Client: Here are the target, a MarR family transcriptional regulator from Paenibacillus, and my starting minibinder. How does the binder sit?

Target: MESKEALEHFIMYLQTINRHLRSQMFDQQAASLTRVQWLLMRNLYRNGASTIGQLAEHLDVRSSTMSQMVDRLEKAGFAYRESSDPDARVRWVKLTEQGERVIRQTEALWAETLSEPFKQFSDAERQQLLEYMHRLSDALPSKRT

Starting binder: MIDKLSKKQRKRLFDGFKDYVKNGNEDKFYFALSEYMEEFDITDEEFEELYNYFEDKYYFKFFYNGDDDEQ

Predicted structure:
């Protein structure tokens, strides 16, 4: 198998796994979140506290649109805004404890959807797979600052 | 359903997908597709089909020929 062909197969296998994970998330989600709301909460969970401007730039939307989306998350009890300085015009958006629970529950459900396929591997095989994936992940460029 | 989008909306999806392929960040693509899903009343099944369509049709085109395909 050519090196280029092997890389294409690897990418296709990752896509297959990710399609499974993506499809399972919304089948099992209990919170009645839209995909947009879930994506925003996931972003806050993975990247930490963020300003409206940072979120808007990351998702390629206007700041006013992002502010309205954050307002809806605040009203639902999943996010809040915090100022670190009384004179600061910039507010940080953070997940509430309830918002963090929703995202952690989603990740736990994702892990569960892979448990049955993972049973085919021995413990040594799982460790080797994780080693390879870890090395590959560490070799990637930084996501964002 | 892609043919229902404006030229500007399609460009946003393609730019977001290119960012995903080149930089590993799917968020712009996922967000744009999700926003248009709500706008056009697209089902969860249709969302998944569209996402998969972009991967099947364009992933390797942008992976290997990104800047060249833009010319």
């Amino acid at each position: 198998m050519e090196s280029k062909e092997a890389l294409e197969h690897f990418i296709m296998y990752l896509q297959t796994i990710n399609r499974h994970l993506r499809s399972q998330m919304f089948d099992q989600q209990a919170a009645s979140l839209t995909r947009v709301q879930w994506l925003l909460m996931r972003n806050l969970y993975r990247n930490g506290a963020s300003t409206i401007g940072q979120l808007a730039e990351h998702l390629d939307v206007r700041s006013s649109t992002m502010s309205q989306m954050v307002d809806r998350l605040e009203k639902a009890g999943f996010a809040y805004r915090e100022s670190s300085d009384p004179d600061a015009r910039v507010r940080w958006v953070k997940l509430t404890e309830q918002g963090e629970r929703v995202i952690r529950q989603t990740e736990a459900l994702w892990a569960e959807t892979l448990s049955e396929p993972f049973k085919q591997f021995s413990d040594a095989e799982r460790q080797q797979l994780l080693e390879y994936m870890h090395r590959l992940s560490d070799a990637l460029p930084s996501k964002r600052t | 359903m892609i043919d229902k989008l404006s030229k500007k909306q399609r460009k946003r999806l393609f730019d977001g997908f290119k960012d995903y392929v080149k930089n590993g960040n799917e968020d712009k693509f996922y967000f744009a597709l999700s926003e248009y899903m709500e706008e056009f009343d697209i089902t969860d099944e249709e969302f998944e089909e569209l996402y998969n369509y972009f991967e099947d049709k364009y992933y390797f085109k942008f992976f290997y020929n990104g800047d060249d395909d833009e010319q």

Consultant: Every structure and binding outcome here is computed; nothing is measured. On the binder's second helix, Phe31 nestles among target Val36, Leu39, Leu59, Val61 and Met69. Acidic residues on its third helix meet target Arg19, Arg22 and Arg35, and aromatic rings farther along cover the stretch around target Ile11. This design is our first template.

Client: Is Glu35Leu+Phe47Tyr predicted to be a stronger or weaker binder than the template?

Consultant: Weaker. Leu35 settles against target Val36, and Tyr47 adds target Phe26 to the old contact with target Arg35. However, binder Tyr30 loses its hold on target Arg35 and Trp38, which may outweigh those gains.

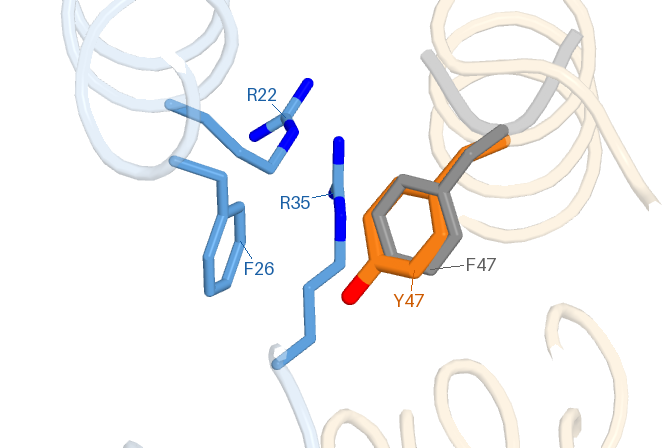
Phe47Tyr, with the old side chain gray, the new one orange, and target Arg22, Phe26 and Arg35 blue. Here and below, any dashes link polar atoms that lie close in one sampled model; the text follows the consensus of the predictions, so the two can differ.

Client: After Ser34Asp+Asn52Asp, is binding expected to be more or less avid?

Consultant: Far less avid, it seems. Ser34 lies against target Arg35, and Asn52 hydrogen-bonds to target Arg19 and Arg22. Acids might seem suited to those neighbors, but the mutant has no reliable placement, leaving the cause unclear.

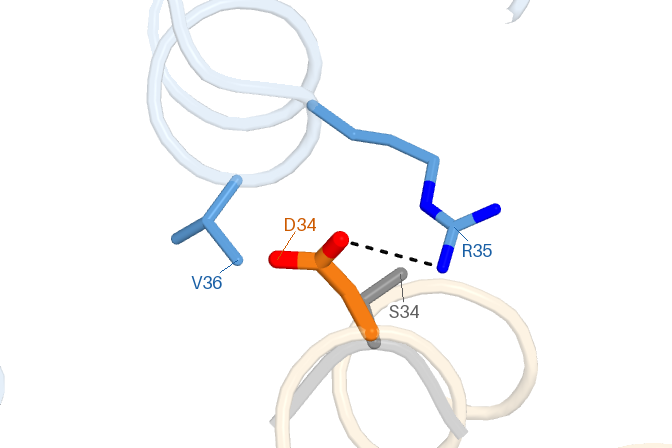
Ser34Asp near target Arg35 and Val36.

Client: I'm considering ordering Asp56Ala+Phe60Ile. Should it bind better or worse?

Consultant: Much worse, by prediction, with no convincing bound arrangement. Alanine cannot keep the salt bridge to target Arg19, and isoleucine replaces a ring covering target Glu8, Ile11 and Met12. Either loss could matter.

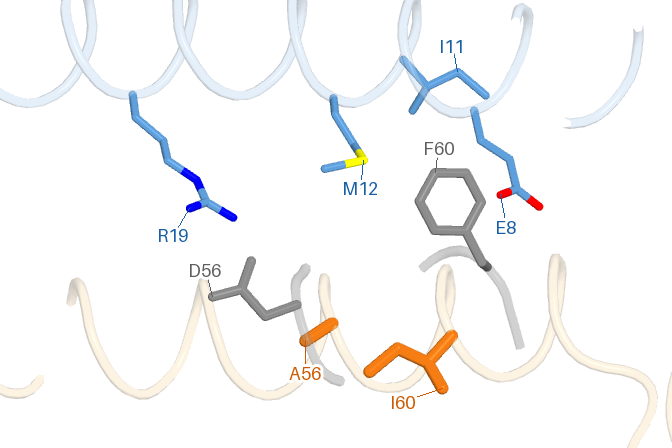
Asp56Ala+Phe60Ile laid onto the template's pose, with target Glu8, Ile11, Met12 and Arg19.

Client: Does Lys28Arg+Tyr30Ser+Ser34Ala+Asp44Glu make the modelled binder stickier?

Consultant: Yes, stickier, and it becomes the template. Arg28 adds hydrogen bonds to the backbone of target Glu57 and His58. Ala34 gains target Val36, and the longer Glu44 reaches target Phe26 while keeping the salt bridge to target Arg35. Ser30 retains only target Leu39 among the tyrosine's partners. The credit belongs to the set.

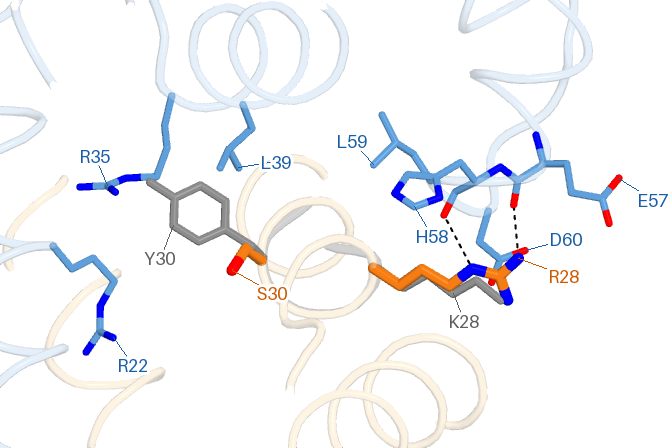
Lys28Arg+Tyr30Ser with target Arg22, Arg35, Leu39 and Glu57 through Asp60.

Client: Is Glu26Lys+Glu38Asp+Glu48Arg+Asn52Gly predicted to be stronger or weaker?

Consultant: Far weaker, and its position is uncertain. Glu48 pairs with target Arg22 and Arg35, so arginine there probably meets repulsion, as may Lys26. Glycine removes Asn52's hydrogen-bonding side chain, and shortening Glu38 could cost its bond to target Thr34.

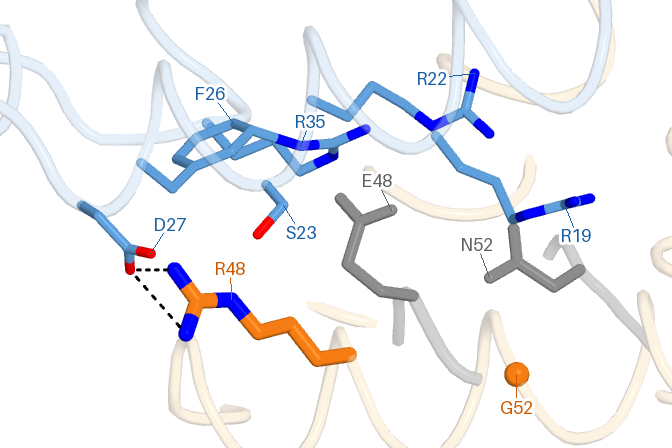
Glu48Arg+Asn52Gly with target Arg19, Arg22 and Arg35.

Client: With Phe47Tyr+Asn52Asp, is modelled binding more or less avid?

Consultant: Much less avid. Tyr47 rests on target Arg35 as phenylalanine does. Asp52 swaps the amide's hydrogen bonds, and one involving backbone, for salt bridges to target Arg19 and Arg22. Both mutants containing Asp52 fare badly, suggesting that complementary charge cannot replace asparagine's geometry.

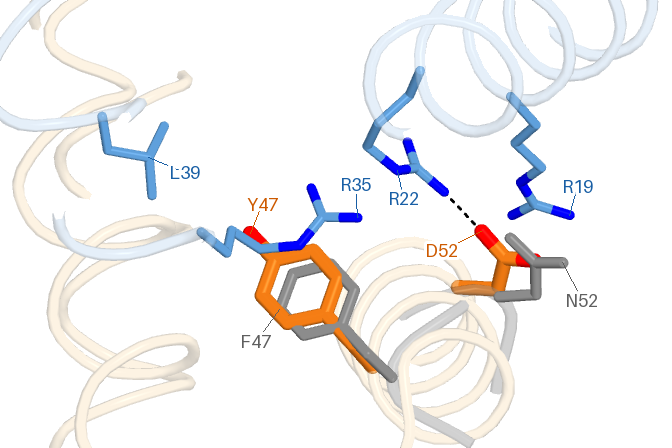
Phe47Tyr+Asn52Asp with target Arg19, Arg22 and Arg35.

Client: If I order Lys22Ala+Glu55Asn, should I expect better or worse binding?

Consultant: Worse; predicted binding drops. Binder position 22 makes no lasting target contact either way. Glu55 lies along target Gln15 and pairs with target Arg19, whereas the shorter, neutral asparagine only grazes Gln15. That is the likelier cause.

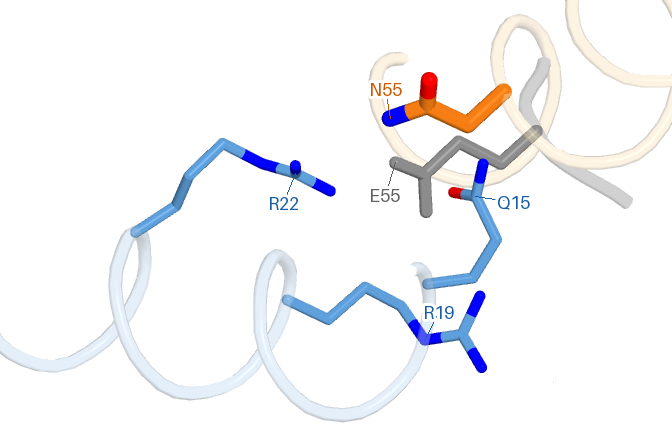
Glu55Asn with target Gln15, Arg19 and Arg22.

Client: Should Ser30Tyr+Glu44Val make it stickier?

Consultant: No, far less sticky in the prediction. Tyr30 touches target Arg22 instead of Leu39. Val44 gives up target Phe26 and the salt bridge to target Arg35, which also loses binder Phe47 and Glu48. Leaving that arginine without these partners may be costly.

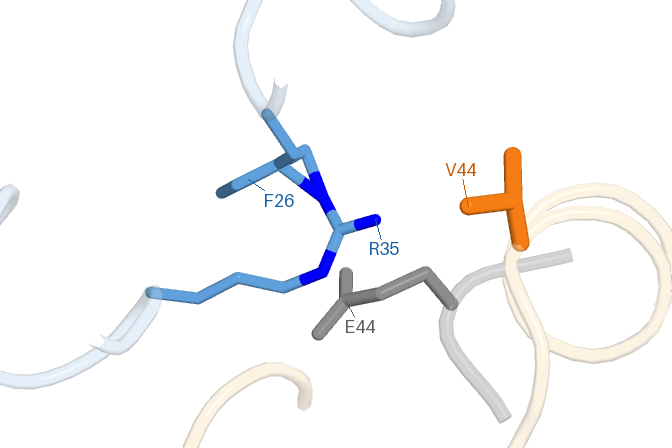
Glu44Val with target Phe26 and Arg35.

Client: Is Glu26Gln+Glu44Ile+Tyr51Glu+Asn52Gln computed to be stronger or weaker?

Consultant: Weaker. Glu51 trades ring packing on target Arg22 for a salt bridge, but binder Glu48 loses its own bridge there. Ile44 cannot pair with target Arg35, Gln52 lacks asparagine's hydrogen bonds, and position 26 stays peripheral. The lost polar contacts plausibly dominate.

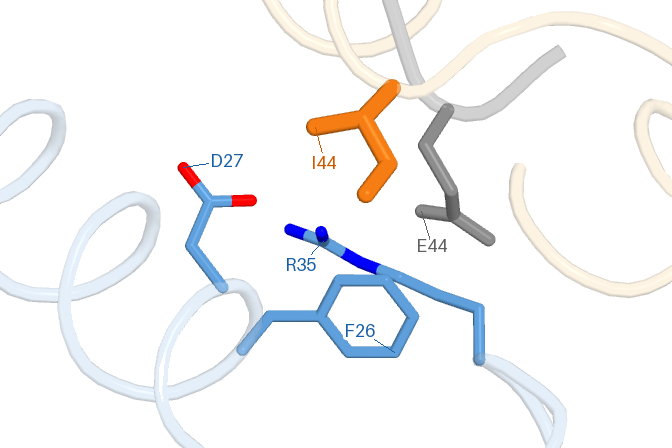
Glu44Ile with target Phe26, Asp27 and Arg35.

Client: After Asp27Ser+Tyr51Leu+Glu55Arg+Phe60Tyr, is predicted binding more or less avid?

Consultant: Far less avid, with no dependable pose. Binder Asp27 normally engages target Arg42, Asn43 and His58, which serine may be too short to span. Arg55 would put like charge beside target Arg19. The rings facing target Arg22 and Ile11 change too, so blame is hard to assign.

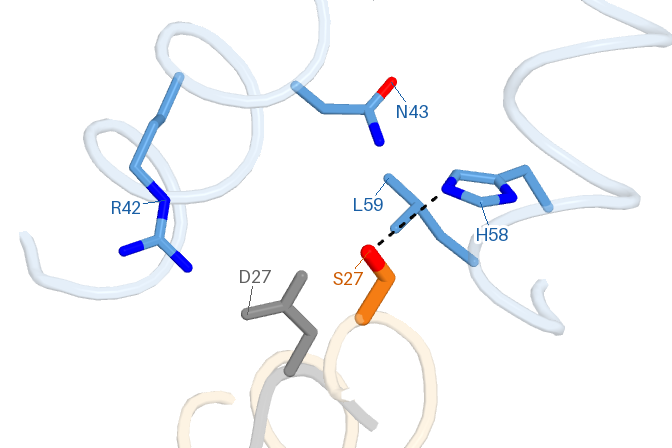
Asp27Ser with target Arg42, Asn43 and His58.

Client: What about ordering Glu35Leu+Phe47Tyr on the present template: better or worse?

Consultant: Better; predicted binding improves, and this becomes the template. Position 35 trades contact with target Met69 for Val36, a suitably nonpolar partner for leucine, while Tyr47 stays on target Arg35. The same pair hurts the starting design, so context matters. Perhaps, with binder Tyr30 already replaced, its contacts are no longer there to lose.

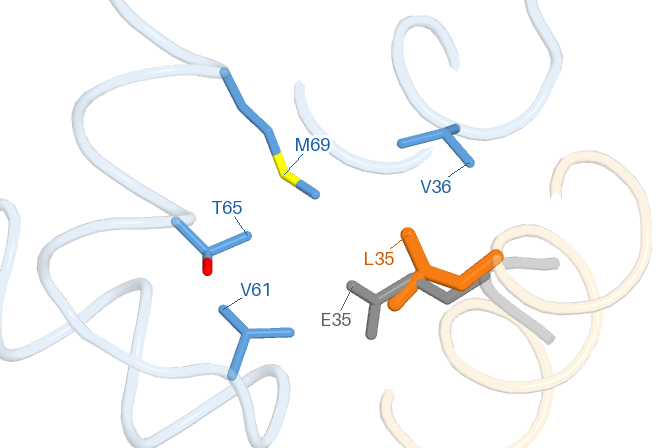
Glu35Leu with target Val36, Val61, Thr65 and Met69.

Client: Is Tyr51Ser+Asp56Lys expected to be stickier?

Consultant: No, much less sticky. Serine hardly reaches target Arg22, where the ring lies, and Lys56 abandons the salt bridge to target Arg19. Binder Glu48 also lets go of Arg22, suggesting that these contacts support one another.

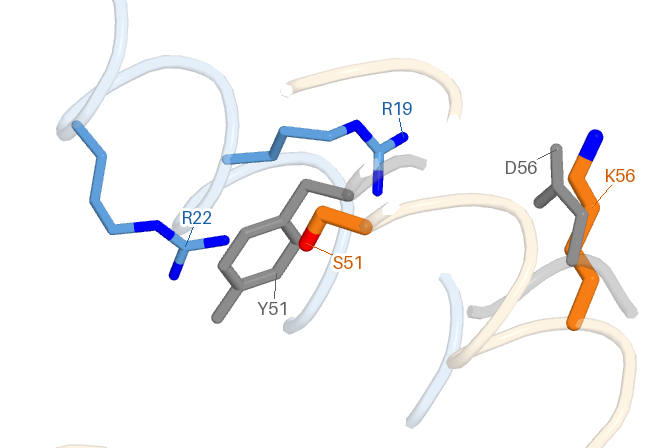
Tyr51Ser+Asp56Lys with target Arg19 and Arg22.

Client: Is Asn25Lys+Tyr47Glu+Tyr51Glu+Glu55Met modelled as stronger or weaker?

Consultant: Far weaker. The new glutamates form salt bridges to the target's arginines, but replace rings packed against Arg35 and Arg22. Met55 leaves target Gln15 and Arg19 for Met12, and Lys25 makes no lasting contact. Extra charge apparently cannot compensate.

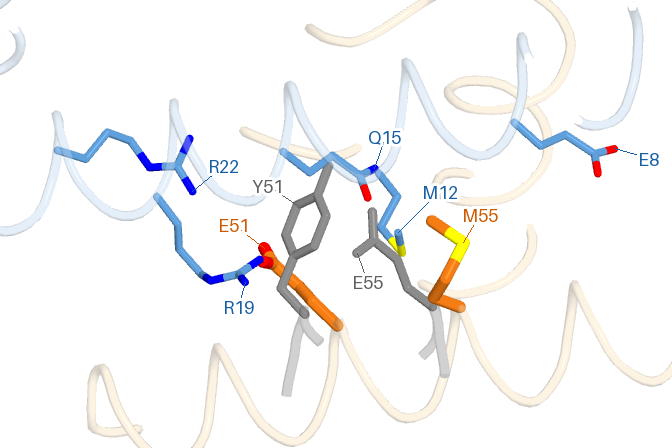
Tyr51Glu+Glu55Met, with the old binder laid onto the new pose, near target Met12, Gln15, Arg19 and Arg22.

Client: With Asn25Asp+Phe31Leu+Glu44Gln+Tyr59Phe, is computed binding more or less avid?

Consultant: Less avid, it seems. Leu31 stays in the hydrophobic pocket but misses target Leu40 and Val61. Neutral Gln44 loses the bridge to target Arg35. Both are plausible costs, while Asp25 still skims target His58 and Phe59 still covers target Ile11.

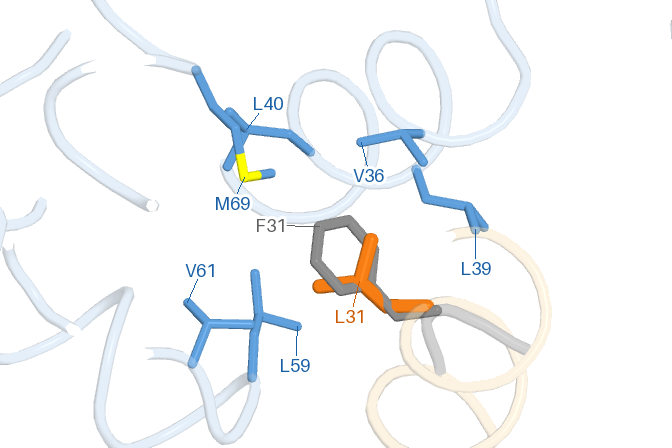
Phe31Leu among target Val36, Leu39, Leu40, Leu59, Val61 and Met69.

Client: Would an order of Asp27Ser+Arg28Thr+Tyr47Asp+Tyr51Leu give better or worse binding?

Consultant: Much worse, by prediction, and no trustworthy pose emerges. The mutations remove the side chains that hydrogen-bond to target Asn43, Glu57 and His58, along with the rings on target Arg35 and Arg22. Both regions probably suffer.

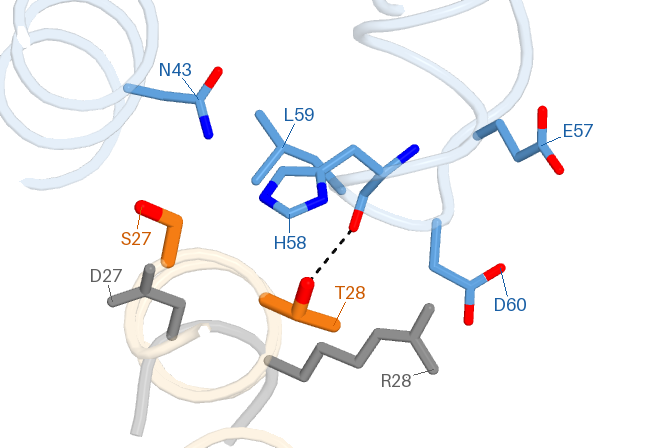
Asp27Ser+Arg28Thr with target Asn43 and Glu57 through Asp60.

Client: Does Phe63Leu+Tyr64Arg make the modelled binder stickier?

Consultant: No, about equally sticky, so the template stays. Leu63 loses target Leu7 and only brushes Ile11. Arg64 replaces packing on target Lys4 and Glu8, and a hydrogen bond, with a salt bridge to Glu8. Either this edge is tolerant or the changes cancel.

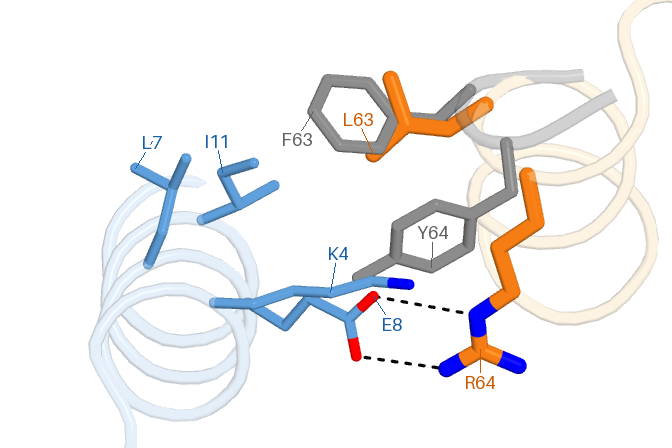
Phe63Leu+Tyr64Arg with target Lys4, Leu7, Glu8 and Ile11.

Client: Is Ile2Val+Glu44Tyr+Tyr47Phe+Glu70Asp predicted to be stronger or weaker?

Consultant: Weaker. Binder positions 2 and 70 lie away from the interface, and Phe47 keeps the contact with target Arg35. Tyr44 lies against target Phe26 and Arg35 but cannot form the salt bridge, again suggesting that an acid belongs there.

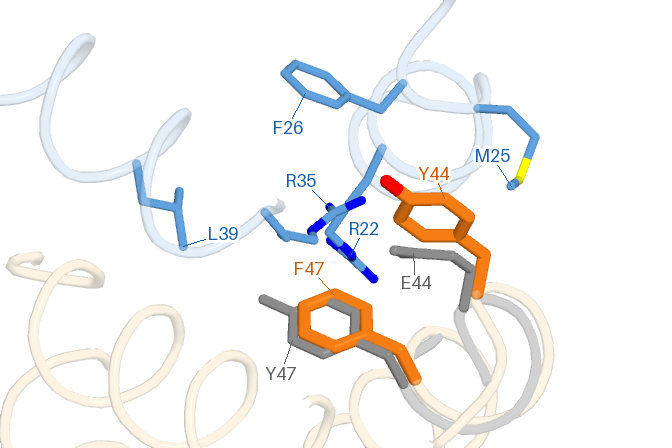
Glu44Tyr+Tyr47Phe with target Arg22, Phe26 and Arg35.

Client: After Glu26Asp+Arg28Leu+Phe31Tyr+Tyr59Phe, is binding expected to be more or less avid?

Consultant: Far less avid. Asp26 keeps the bridge to target Arg42, and Phe59 stays on target Ile11. But Leu28 loses the backbone hydrogen bonds to target Glu57 and His58, and Tyr31 loses target Val61 and Met69. Its hydroxyl may suit that greasy pocket poorly.

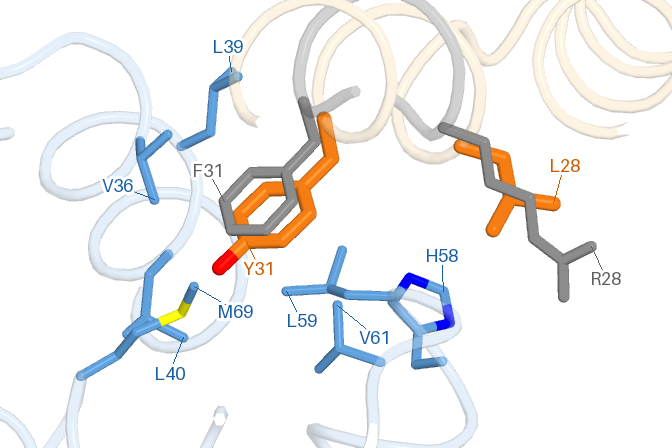
Arg28Leu+Phe31Tyr with target Val36, Leu39, His58, Leu59, Val61 and Met69.

Client: Which design comes out best overall?

Consultant: The one carrying Lys28Arg+Tyr30Ser+Ser34Ala+Glu35Leu+Asp44Glu+Phe47Tyr. It is predicted to bind better than the start, with a confidently modelled interface.

Final binder: MIDKLSKKQRKRLFDGFKDYVKNGNEDRFSFALALYMEEFDITEEEYEELYNYFEDKYYFKFFYNGDDDEQ

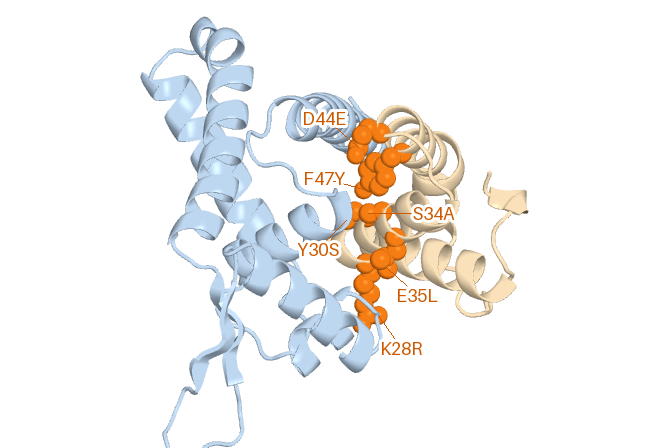
The whole final complex, with the target pale blue, the binder pale orange, and side chains that differ from the start as orange spheres.

Client: What does this target want from a binder?

Consultant: The mutations come in groups, so individual preferences are inferences. The predictions favor binder Phe31 filling the hydrophobic pocket, with Ala34 and Leu35 against target Val36 and a small Ser30 nearby. Alongside, binder Asp27 bonds to target Asn43 and His58, and Arg28 reaches the target's backbone.

Target Arg19, Arg22 and Arg35 appear to want a mixture: acids at binder positions 44, 48, 55 and 56, rings at 47 and 51, and asparagine at 52. Binder Phe60 is worth keeping over target Ile11 and Met12, while binder positions 63 and 64 look more flexible.

The predictions argue against positive charges facing those arginines, neutralizing Glu44, trading the rings or Asn52 for more acids, and making Phe31 smaller or more polar.